Replacements in an antibody Fv modelled against a PadR family regulator

The target was a PadR family transcriptional regulator from Halobacteriales, or possibly one domain of it: MPDLTALQRDILFAVAGLDSPNGQEIRRELAETQGRNVLSGHIYITLGQLVDKGLITKRARDGRSNEYSLTDRGDRWLRDRLQWEDAYVSLKRVEGV

The starting Fv, numbered sequentially along each chain: VH: EVQLVESGGGLVQPGGSLRLSCAASGFTISDYQMHWVRQAPGKGLEWVAYINPDKGRTYYADSVKGRFTISADTSKNTAYLQMNSLRAEDTAVYYCARFPQRSPRYYYYDAYWGQGTLVTVSS VL: DIQMTQSPSSLSASVGDRVTITCRASQSIFLQLAWYQQKPGKAPKLLIYSASNLQSGVPSRFSGSRSGTDFTLTISSLQPEDFATYYCQQNWFGRPLTFGQGTKVEIK

Folding the sequences together gives this model.
């Protein structure tokens, strides 16, 4: 698994959990779920890093913004990460978490 | 109370077209992914398509891609499945459904199904 | 696509028996699995969400568990109203949703 910063990791999860989000939707998701206010420029730089690592793809959404989705490699990274976490912390399913 | 009501099923000849409707009440479809699932007589469940109505994003099973189109009219709180170039193997009860999922707006794990509408493709 | 291999395809059991139905995912889906019950002529009904969480109104004799990519639905003491077909469903992120082939449970 490539090593990711905390922001790269959390954006990768947001891309997976949202339906082909754009950068502002990801920014809003982090603010709402984590209380984390990330500057727009930092979001787009980090998305570019994830594209360069081959973990997400970017494509135009109607010519005004870009949307992002997982690659097979990004999907594998998330699966490997969740499996690794599960080996240390056993989770019970909780409503909404 | 959440309800999903399918309509528009019927008998159609191979190569024909049919449009199914799924009228939703008790929730706003633009907040959820809406699905179509079909079940051929005596067979299991087969996922067909879904739509995210607020973005207009659509996804299809390979078996129907290019022939079926899912859409939504949020002002009518209704999802649609346009079925073209129908084949005998498309014969099934078609369900409209909302499945358990993590939503950016809601953390929910309920599921709702309509009662289904029968589509028969026969020569 | 993520394939769900469900077994057995059918079984017969007596009232009071413990019944176990399994699904195997072709790839890791973590906890993204639901179990449904379908009676003849009816739409499916949700029993279990997120692998092991019992839906409101479902009898406590139903339970779900996960071991890696193997998922199990258990009915601890089969009742006459449990005659039905059972399906697992996966909803892993960014992939087409898929169902297992179904398990028909018949009461002896």
């Amino acid at each position: 698994m490539p090593d990711l910063t905390a922001l790269q990791r959390d954006i990768l999860f947001a891309v997976a959990g949202l339906d082909s989000p754009n950068g502002q939707e990801i920014r809003r998701e982090l603010a709402e779920t984590q209380g984390r206010n990330v500057l727009s420029g930092h979001i787009y730089i980090t998305l570019g890093q994830l594209v360069d690592k081959g973990l997400i793809t970017k494509r135009a959404r109607d010519g005004r913004s870009n949307e992002y989705s997982l690659t097979d490699r990004g999907d594998r990274w998330l699966r490997d990460r969740l499996q690794w976490e599960d080996a240390y912390v056993s989770l019970k399913r909780v409503e909404g978490v | 109370e959440v309800q999903l009501v399918e309509s528009g099923g019927g008998l159609v000849q191979p190569g024909g077209s049919l449009r199914l409707s799924c009228a939703a009440s008790g929730f706003t479809i633009s907040d959820y992914q809406m699905h179509w699932v079909r079940q051929a007589p005596g067979k299991g469940l087969e996922w067909v398509a879904y739509i995210n109505p607020d973005k207009g994003r659509t996804y299809y099973a390979d078996s129907v891609k290019g022939r079926f189109t899912i859409s939504a009219d949020t002002s009518k709180n209704t999802a649609y499945l346009q079925m073209n170039s129908l084949r005998a193997e498309d014969t099934a009860v078609y369900y409209c459904a909302r499945f358990p999922q993590r939503s950016p707006r809601y953390y929910y794990y309920d599921a709702y199904w309509g009662q289904g509408t029968l589509v028969t493709v026969s020569s | 696509d993520i394939q769900m291999t469900q077994s057995p395809s059918s079984l017969s059991a007596s009232v009071g028996d413990r019944v176990t139905i399994t699904c195997r995912a072709s790839q890791s889906i973590f906890l993204q699995l639901a179990w449904y019950q379908q009676k003849p002529g009816k739409a499916p009904k949700l029993l279990i969400y997120s692998a092991s969480n019992l839906q409101s109104g479902v009898p406590s004799r139903f339970s779900g568990s996960r071991s890696g990519t193997d998922f199990t639905l258990t009915i601890s003491s089969l009742q006459p109203e449990d005659f039905a077909t059972y399906y697992c469903q996966q909803n892993w992120f960014g992939r087409p949703l898929t169902f297992g082939q179904g398990t028909k449970v018949e009461i002896k």

Every structure and every change in binding described here was computed rather than measured.

The first variant, VH serine 30 to asparagine with VL phenylalanine 93 to valine, was predicted to underperform the template, initially the starting Fv. VH Ser30 had no steady contact, whereas VL Phe93 lay against target Ala16. A shorter valine may not have reached that far, although the variant's placement was too uncertain to tell.

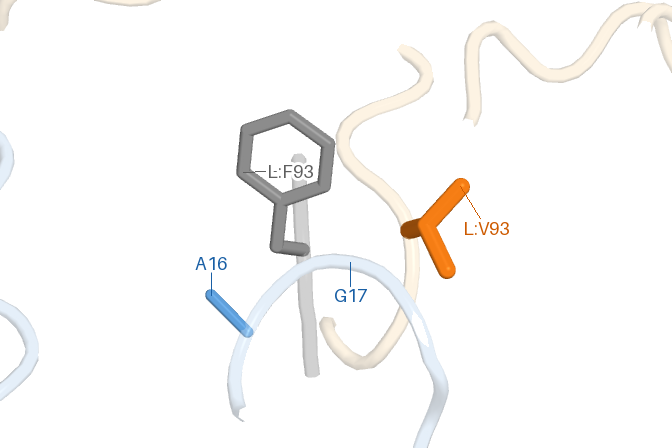
VL phenylalanine 93 to valine near target Ala16 and Gly17, with the old side chain gray, the new one orange and target residues blue. In every panel, a dashed line is a polar contact in that particular model; a bond that most other predictions lack is treated as absent in the text.

Once VH arginine 57 to glutamate and VH tyrosine 59 to lysine were introduced, the predicted interaction weakened. VH Arg57 had formed a salt bridge with target Glu67, and VH Tyr59 a hydrogen bond with target Asp19. No reliable pose emerged, but glutamate would plausibly repel both acidic residues.

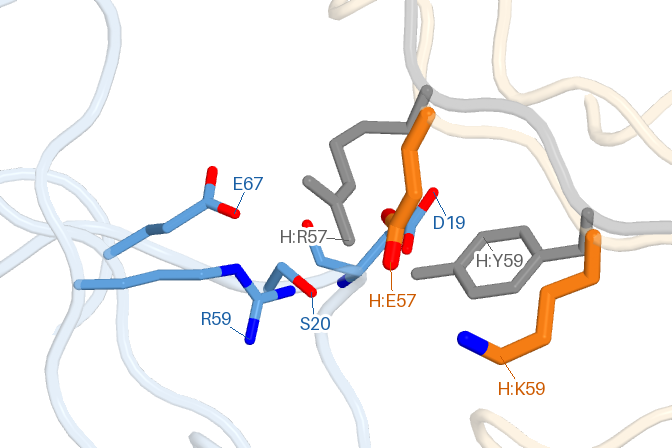
VH arginine 57 to glutamate and tyrosine 59 to lysine, overlaid near target Asp19 and Glu67.

VH tyrosine 107 to isoleucine with VL serine 28 to alanine was computed to be unfavorable. The tyrosine had rested on target Gly96, and the serine on target Arg79. The serine also hydrogen-bonded to that arginine through its backbone, which alanine could do too. With the variant's position unresolved, the cause remained unclear.

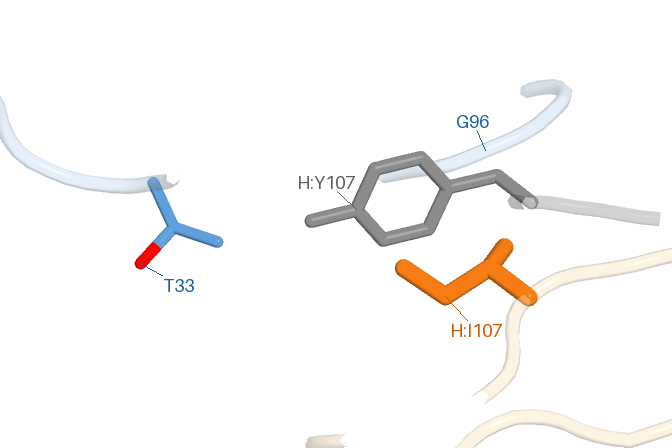
VH tyrosine 107 to isoleucine, overlaid near target Thr33 and Gly96.

The variant with VL glutamine 27 to tryptophan and VL tryptophan 92 to glutamate fell below the template in predicted binding, and could not be placed reliably. VL Gln27 had leaned on target Arg79. VL Trp92 had covered target Asp75, Arg79 and Leu82, hydrogen-bonding to the aspartate. Glutamate would remove that broad surface and bring like charges together, a likely cost.

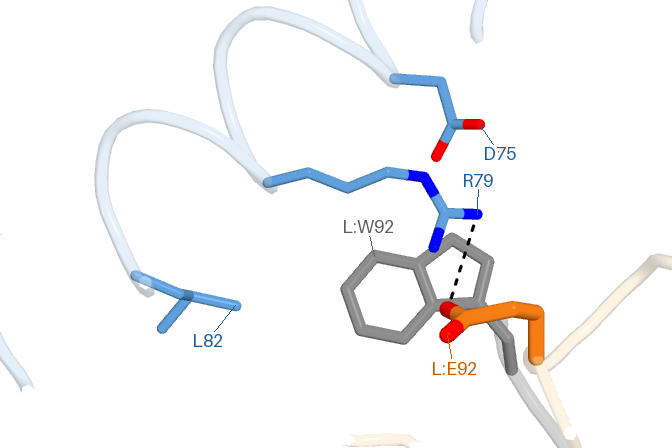
VL tryptophan 92 to glutamate near target Asp75, Arg79 and Leu82.

With VL tyrosine 49 to phenylalanine, asparagine 53 to aspartate and arginine 95 to glycine, the modelled interaction weakened. VL Tyr49 had hydrogen-bonded to target Glu95, VL Asn53 had grazed target Arg93, and VL Arg95 had paired with target Asp72 and Asp75. The new pose was uncertain, but losing the hydroxyl or the positive charge could explain the decline.

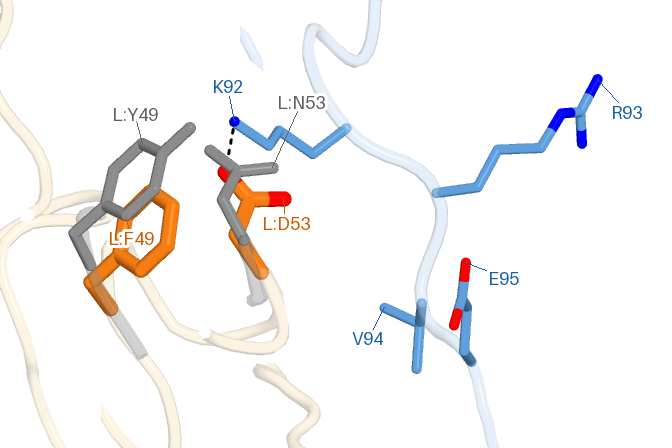
VL asparagine 53 to aspartate and tyrosine 49 to phenylalanine near target Arg93 and Glu95.

VH asparagine 52 to aspartate, VL tyrosine 49 to aspartate and VL phenylalanine 93 to tyrosine were jointly predicted to be unfavorable. VH Asn52 had just reached target Asp19, so both new aspartates risked facing acids, the other being target Glu95. The tyrosine added a polar group where a nonpolar ring had met target Ala16. No dependable model distinguished these possibilities.

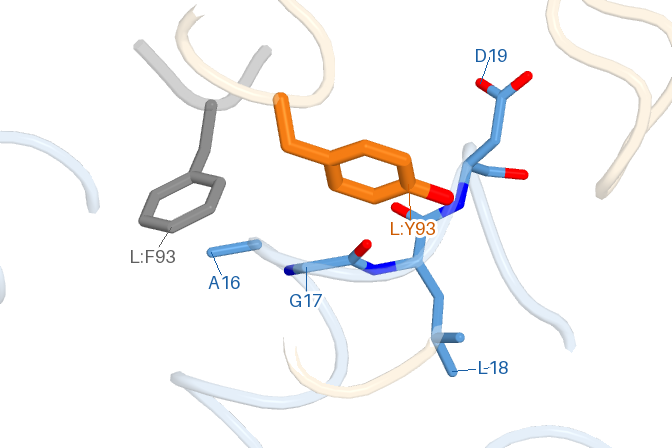
VL phenylalanine 93 to tyrosine, overlaid near target Ala16 and Gly17.

Combining VH arginine 57 to phenylalanine, VL asparagine 53 to glutamine and VL arginine 95 to lysine gave poorer predicted binding than the template. Phenylalanine could not keep the salt bridge to target Glu67, and lysine might span target Asp72 and Asp75 less well than arginine's forked tip. VL Asn53 had little contact to lose. The binding arrangement stayed undetermined.

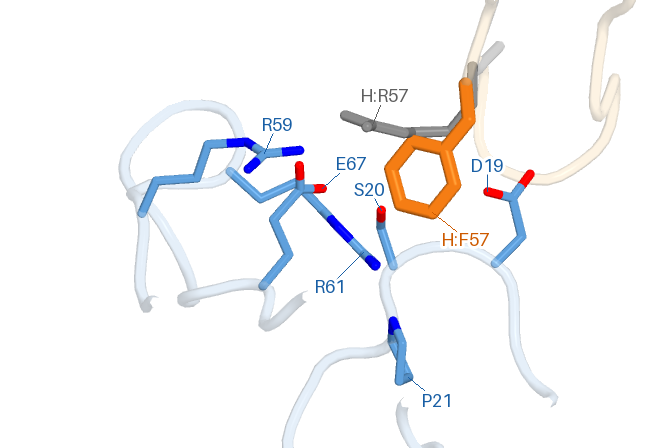
VH arginine 57 to phenylalanine, overlaid near target Asp19, Ser20 and Glu67.

After VH arginine 102 to lysine and VL serine 50 to tyrosine, the computed interaction weakened and no clear pose remained. VH Arg102 had no lasting contact. The small VL Ser50 sat against target Arg93, where a bulky ring may have lacked room.

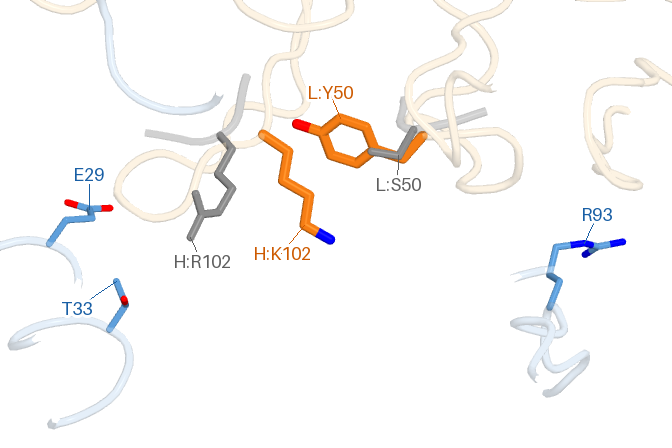
VH arginine 102 to lysine and VL serine 50 to tyrosine near target Glu29, Thr33 and Arg93.

VH tyrosine 109 to phenylalanine with VL tyrosine 49 to phenylalanine was unfavorable in the predictions. Both tyrosines had touched target Arg93 and Glu95. The rings were retained, so the missing hydroxyls, including the VL Tyr49 bond to that glutamate, were the likely cause, though the variant's orientation was doubtful.

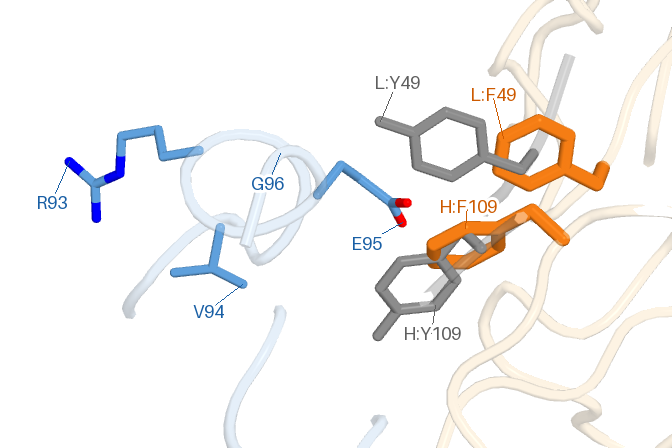
VH tyrosine 109 and VL tyrosine 49, each to phenylalanine, near target Arg93 and Glu95.

The variant with VH arginine 57 to asparagine, phenylalanine 99 to proline and tyrosine 106 to arginine, plus VL glycine 94 to asparagine, far outperformed the template in predicted binding and replaced it. The pose shifted. VH Asn57 hydrogen-bonded to target Asp19, giving up the salt bridge to target Glu67, which VH Lys55 took over. Position 106 of VH, previously without steady contact, now lay on target Leu18 and Asp19 and hydrogen-bonded to the backbone at Gly17 and Leu18. VH Pro104 added a backbone bond to target Asp19.

VL Asn94 brushed target Leu70 and Asp75, while VH position 99 still had no steady contact and some packing on target Arg93 disappeared. A closer grip on the target's Leu18 to Ser20 loop probably mattered, but no single replacement could be credited.

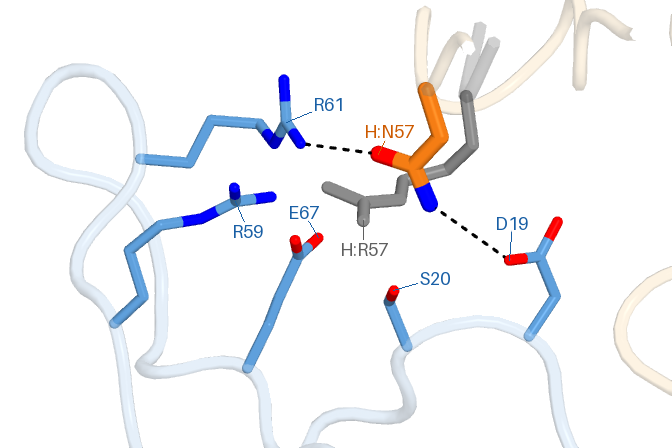
VH arginine 57 to asparagine near target Asp19, Ser20 and Glu67.

Once VH arginine 106 to tyrosine, VH tyrosine 107 to glutamine and VL leucine 31 to phenylalanine were introduced, the predicted interaction weakened sharply, leaving no trustworthy pose. The reversion at VH 106 may have undone the new grip on the loop. However, the VH Tyr107 hydrogen bond to target Arg93 and the VL Leu31 packing on target Lys92 were also at stake.

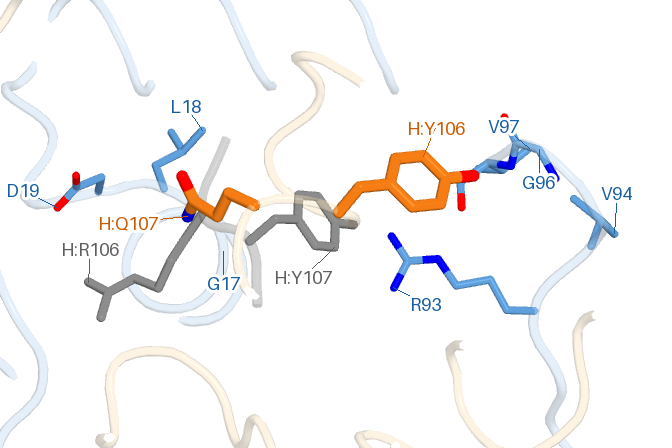
VH arginine 106 to tyrosine and tyrosine 107 to glutamine, overlaid near target Leu18, Asp19 and Arg93.

VH asparagine 57 to leucine with VL leucine 97 to isoleucine was computed to be favorable, and became the template. VH position 57 exchanged its hydrogen bond to target Asp19 for packing against target Arg59, while the backbones of VH Asp54 and Lys55 bonded to target Arg64 and Arg59, respectively. Arginine has a long nonpolar stem, which may have suited leucine. VL position 97 had no steady contact before or after.

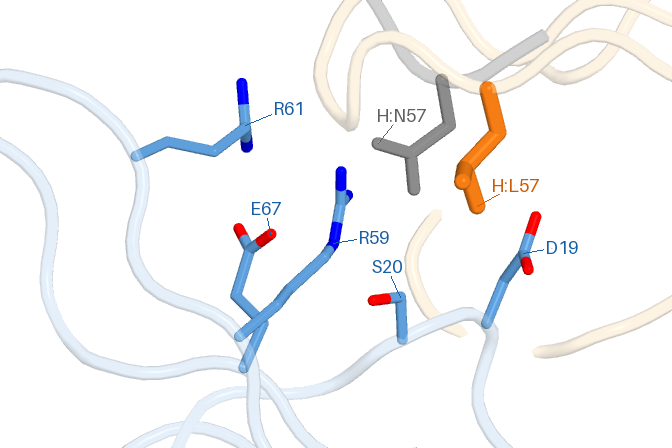
VH asparagine 57 to leucine near target Asp19, Arg59 and Arg61.

The variant with VH leucine 57 to arginine, serine 103 to threonine and arginine 106 to tyrosine was predicted to underperform the template. In a shifted pose, VH Arg57 formed salt bridges with target Asp19 and Glu67 but approached the like-charged Arg61. VH Tyr106 merely lay against target Asp19, without arginine's salt bridge there or its backbone bond to target Gly17. VH position 103 stayed out of steady contact. The new salt bridges apparently did not compensate for the disturbed loop contacts.

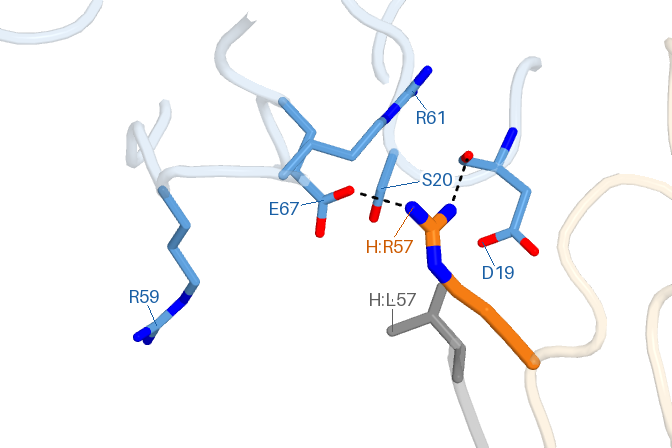
VH leucine 57 to arginine near target Asp19, Arg61 and Glu67.

With VH glycine 56 to tyrosine and VL serine 50 to glycine, phenylalanine 93 to arginine and asparagine 94 to glycine, the modelled interaction weakened greatly. VH Gly56 had skimmed target Arg59 and Arg61, and the three VL residues had touched target Arg93, Ala16 and Asp75, respectively. No convincing pose resulted. Crowding, lost packing or a charge beside the alanine could each have contributed.

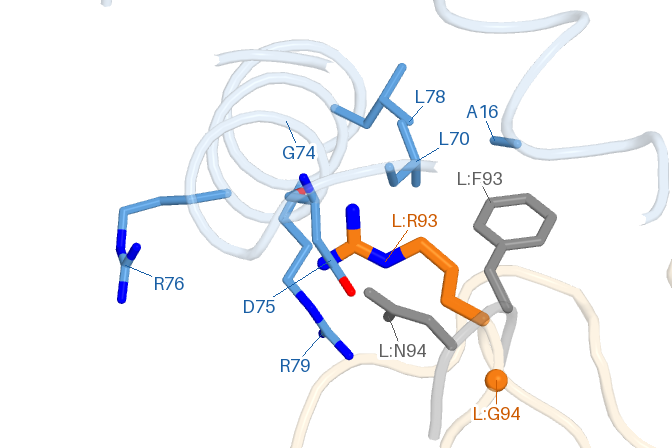
VL phenylalanine 93 to arginine and asparagine 94 to glycine, overlaid near target Ala16 and Asp75.

VH serine 103 to threonine, tyrosine 107 to glycine and aspartate 110 to glutamate were together predicted to be favorable, and were carried forward. None of the new residues held a steady contact, and of the old ones only the tyrosine had grazed target Arg93 and Val97. Elsewhere, VH Tyr50 settled against target Asp19, VH Tyr59 bonded to target Ser20, and the backbone bonds to target Arg59 and Arg64 vanished. The benefit was presumably indirect, perhaps through the shape of CDR-H3.

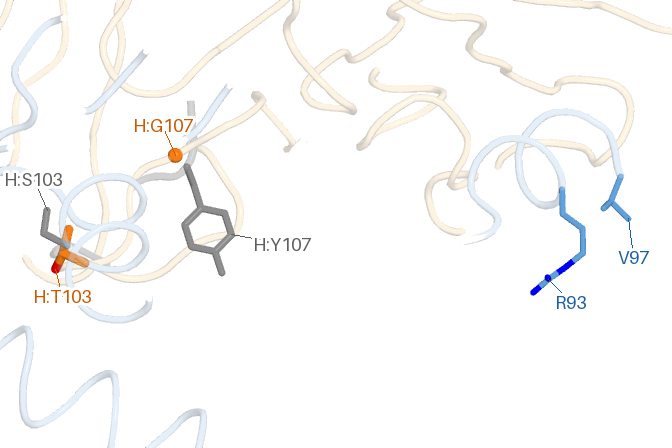
VH tyrosine 107 to glycine and serine 103 to threonine near target Arg93 and Val97.

The variant with VH leucine 57 to threonine, VH arginine 106 to lysine and VL asparagine 94 to aspartate fell far below the template in predicted binding, and its placement was unreliable. VH Leu57 had rested on target Arg61. VH Arg106 and VL Asn94 had hydrogen-bonded to the target backbone at Ala16 and Leu70, respectively. Threonine offers less nonpolar surface, lysine fewer hydrogen-bond donors and aspartate no side-chain donor, so any of the three could have been responsible.

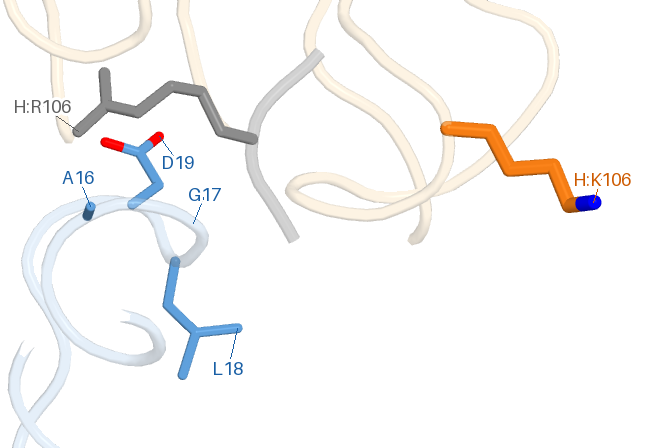
VH arginine 106 to lysine, overlaid near target Ala16, Gly17 and Asp19.

The best design was therefore the template containing VH Leu57, Pro99, Thr103, Arg106, Gly107 and Glu110 with VL Asn94 and Ile97. It had a confidently modelled interface and far better predicted binding than the start.

Its sequence was: VH: EVQLVESGGGLVQPGGSLRLSCAASGFTISDYQMHWVRQAPGKGLEWVAYINPDKGLTYYADSVKGRFTISADTSKNTAYLQMNSLRAEDTAVYYCARPPQRTPRRGYYEAYWGQGTLVTVSS VL: DIQMTQSPSSLSASVGDRVTITCRASQSIFLQLAWYQQKPGKAPKLLIYSASNLQSGVPSRFSGSRSGTDFTLTISSLQPEDFATYYCQQNWFNRPITFGQGTKVEIK

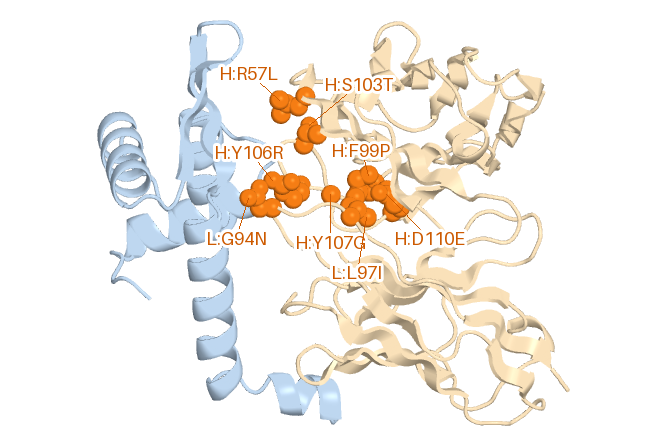
The final complex, with the target pale blue, the binder pale orange and side chains differing from the start as orange spheres.

The predictions favored a binder that surrounded target Ala16 to Ser20 with hydrogen bonds. VH Gln33, Tyr50, Asn52 and the Pro104 backbone engaged target Asp19, VH Tyr59 reached target Ser20, and VH Arg106 held the target backbone at Ala16 and Gly17. Positive side chains suited the acidic sites: VH Lys55 for target Glu25 and Glu67, VH Arg105 for Glu29, VL Arg95 for Asp75 and VL Arg66 for Asp86. Leucine suited VH 57, beside target Arg61. The aromatic VL Phe30, Trp92 and Phe93 together covered target Ala16, Leu78, Arg79, Leu82 and Leu91, while VL Asn94 bonded to the target backbone at Leu70.

The predictions argued against placing acids near target Asp19 or Asp75, replacing VH Arg106, or disturbing VL Trp92 and Phe93. Because every variant combined several replacements, these preferences remained inferences.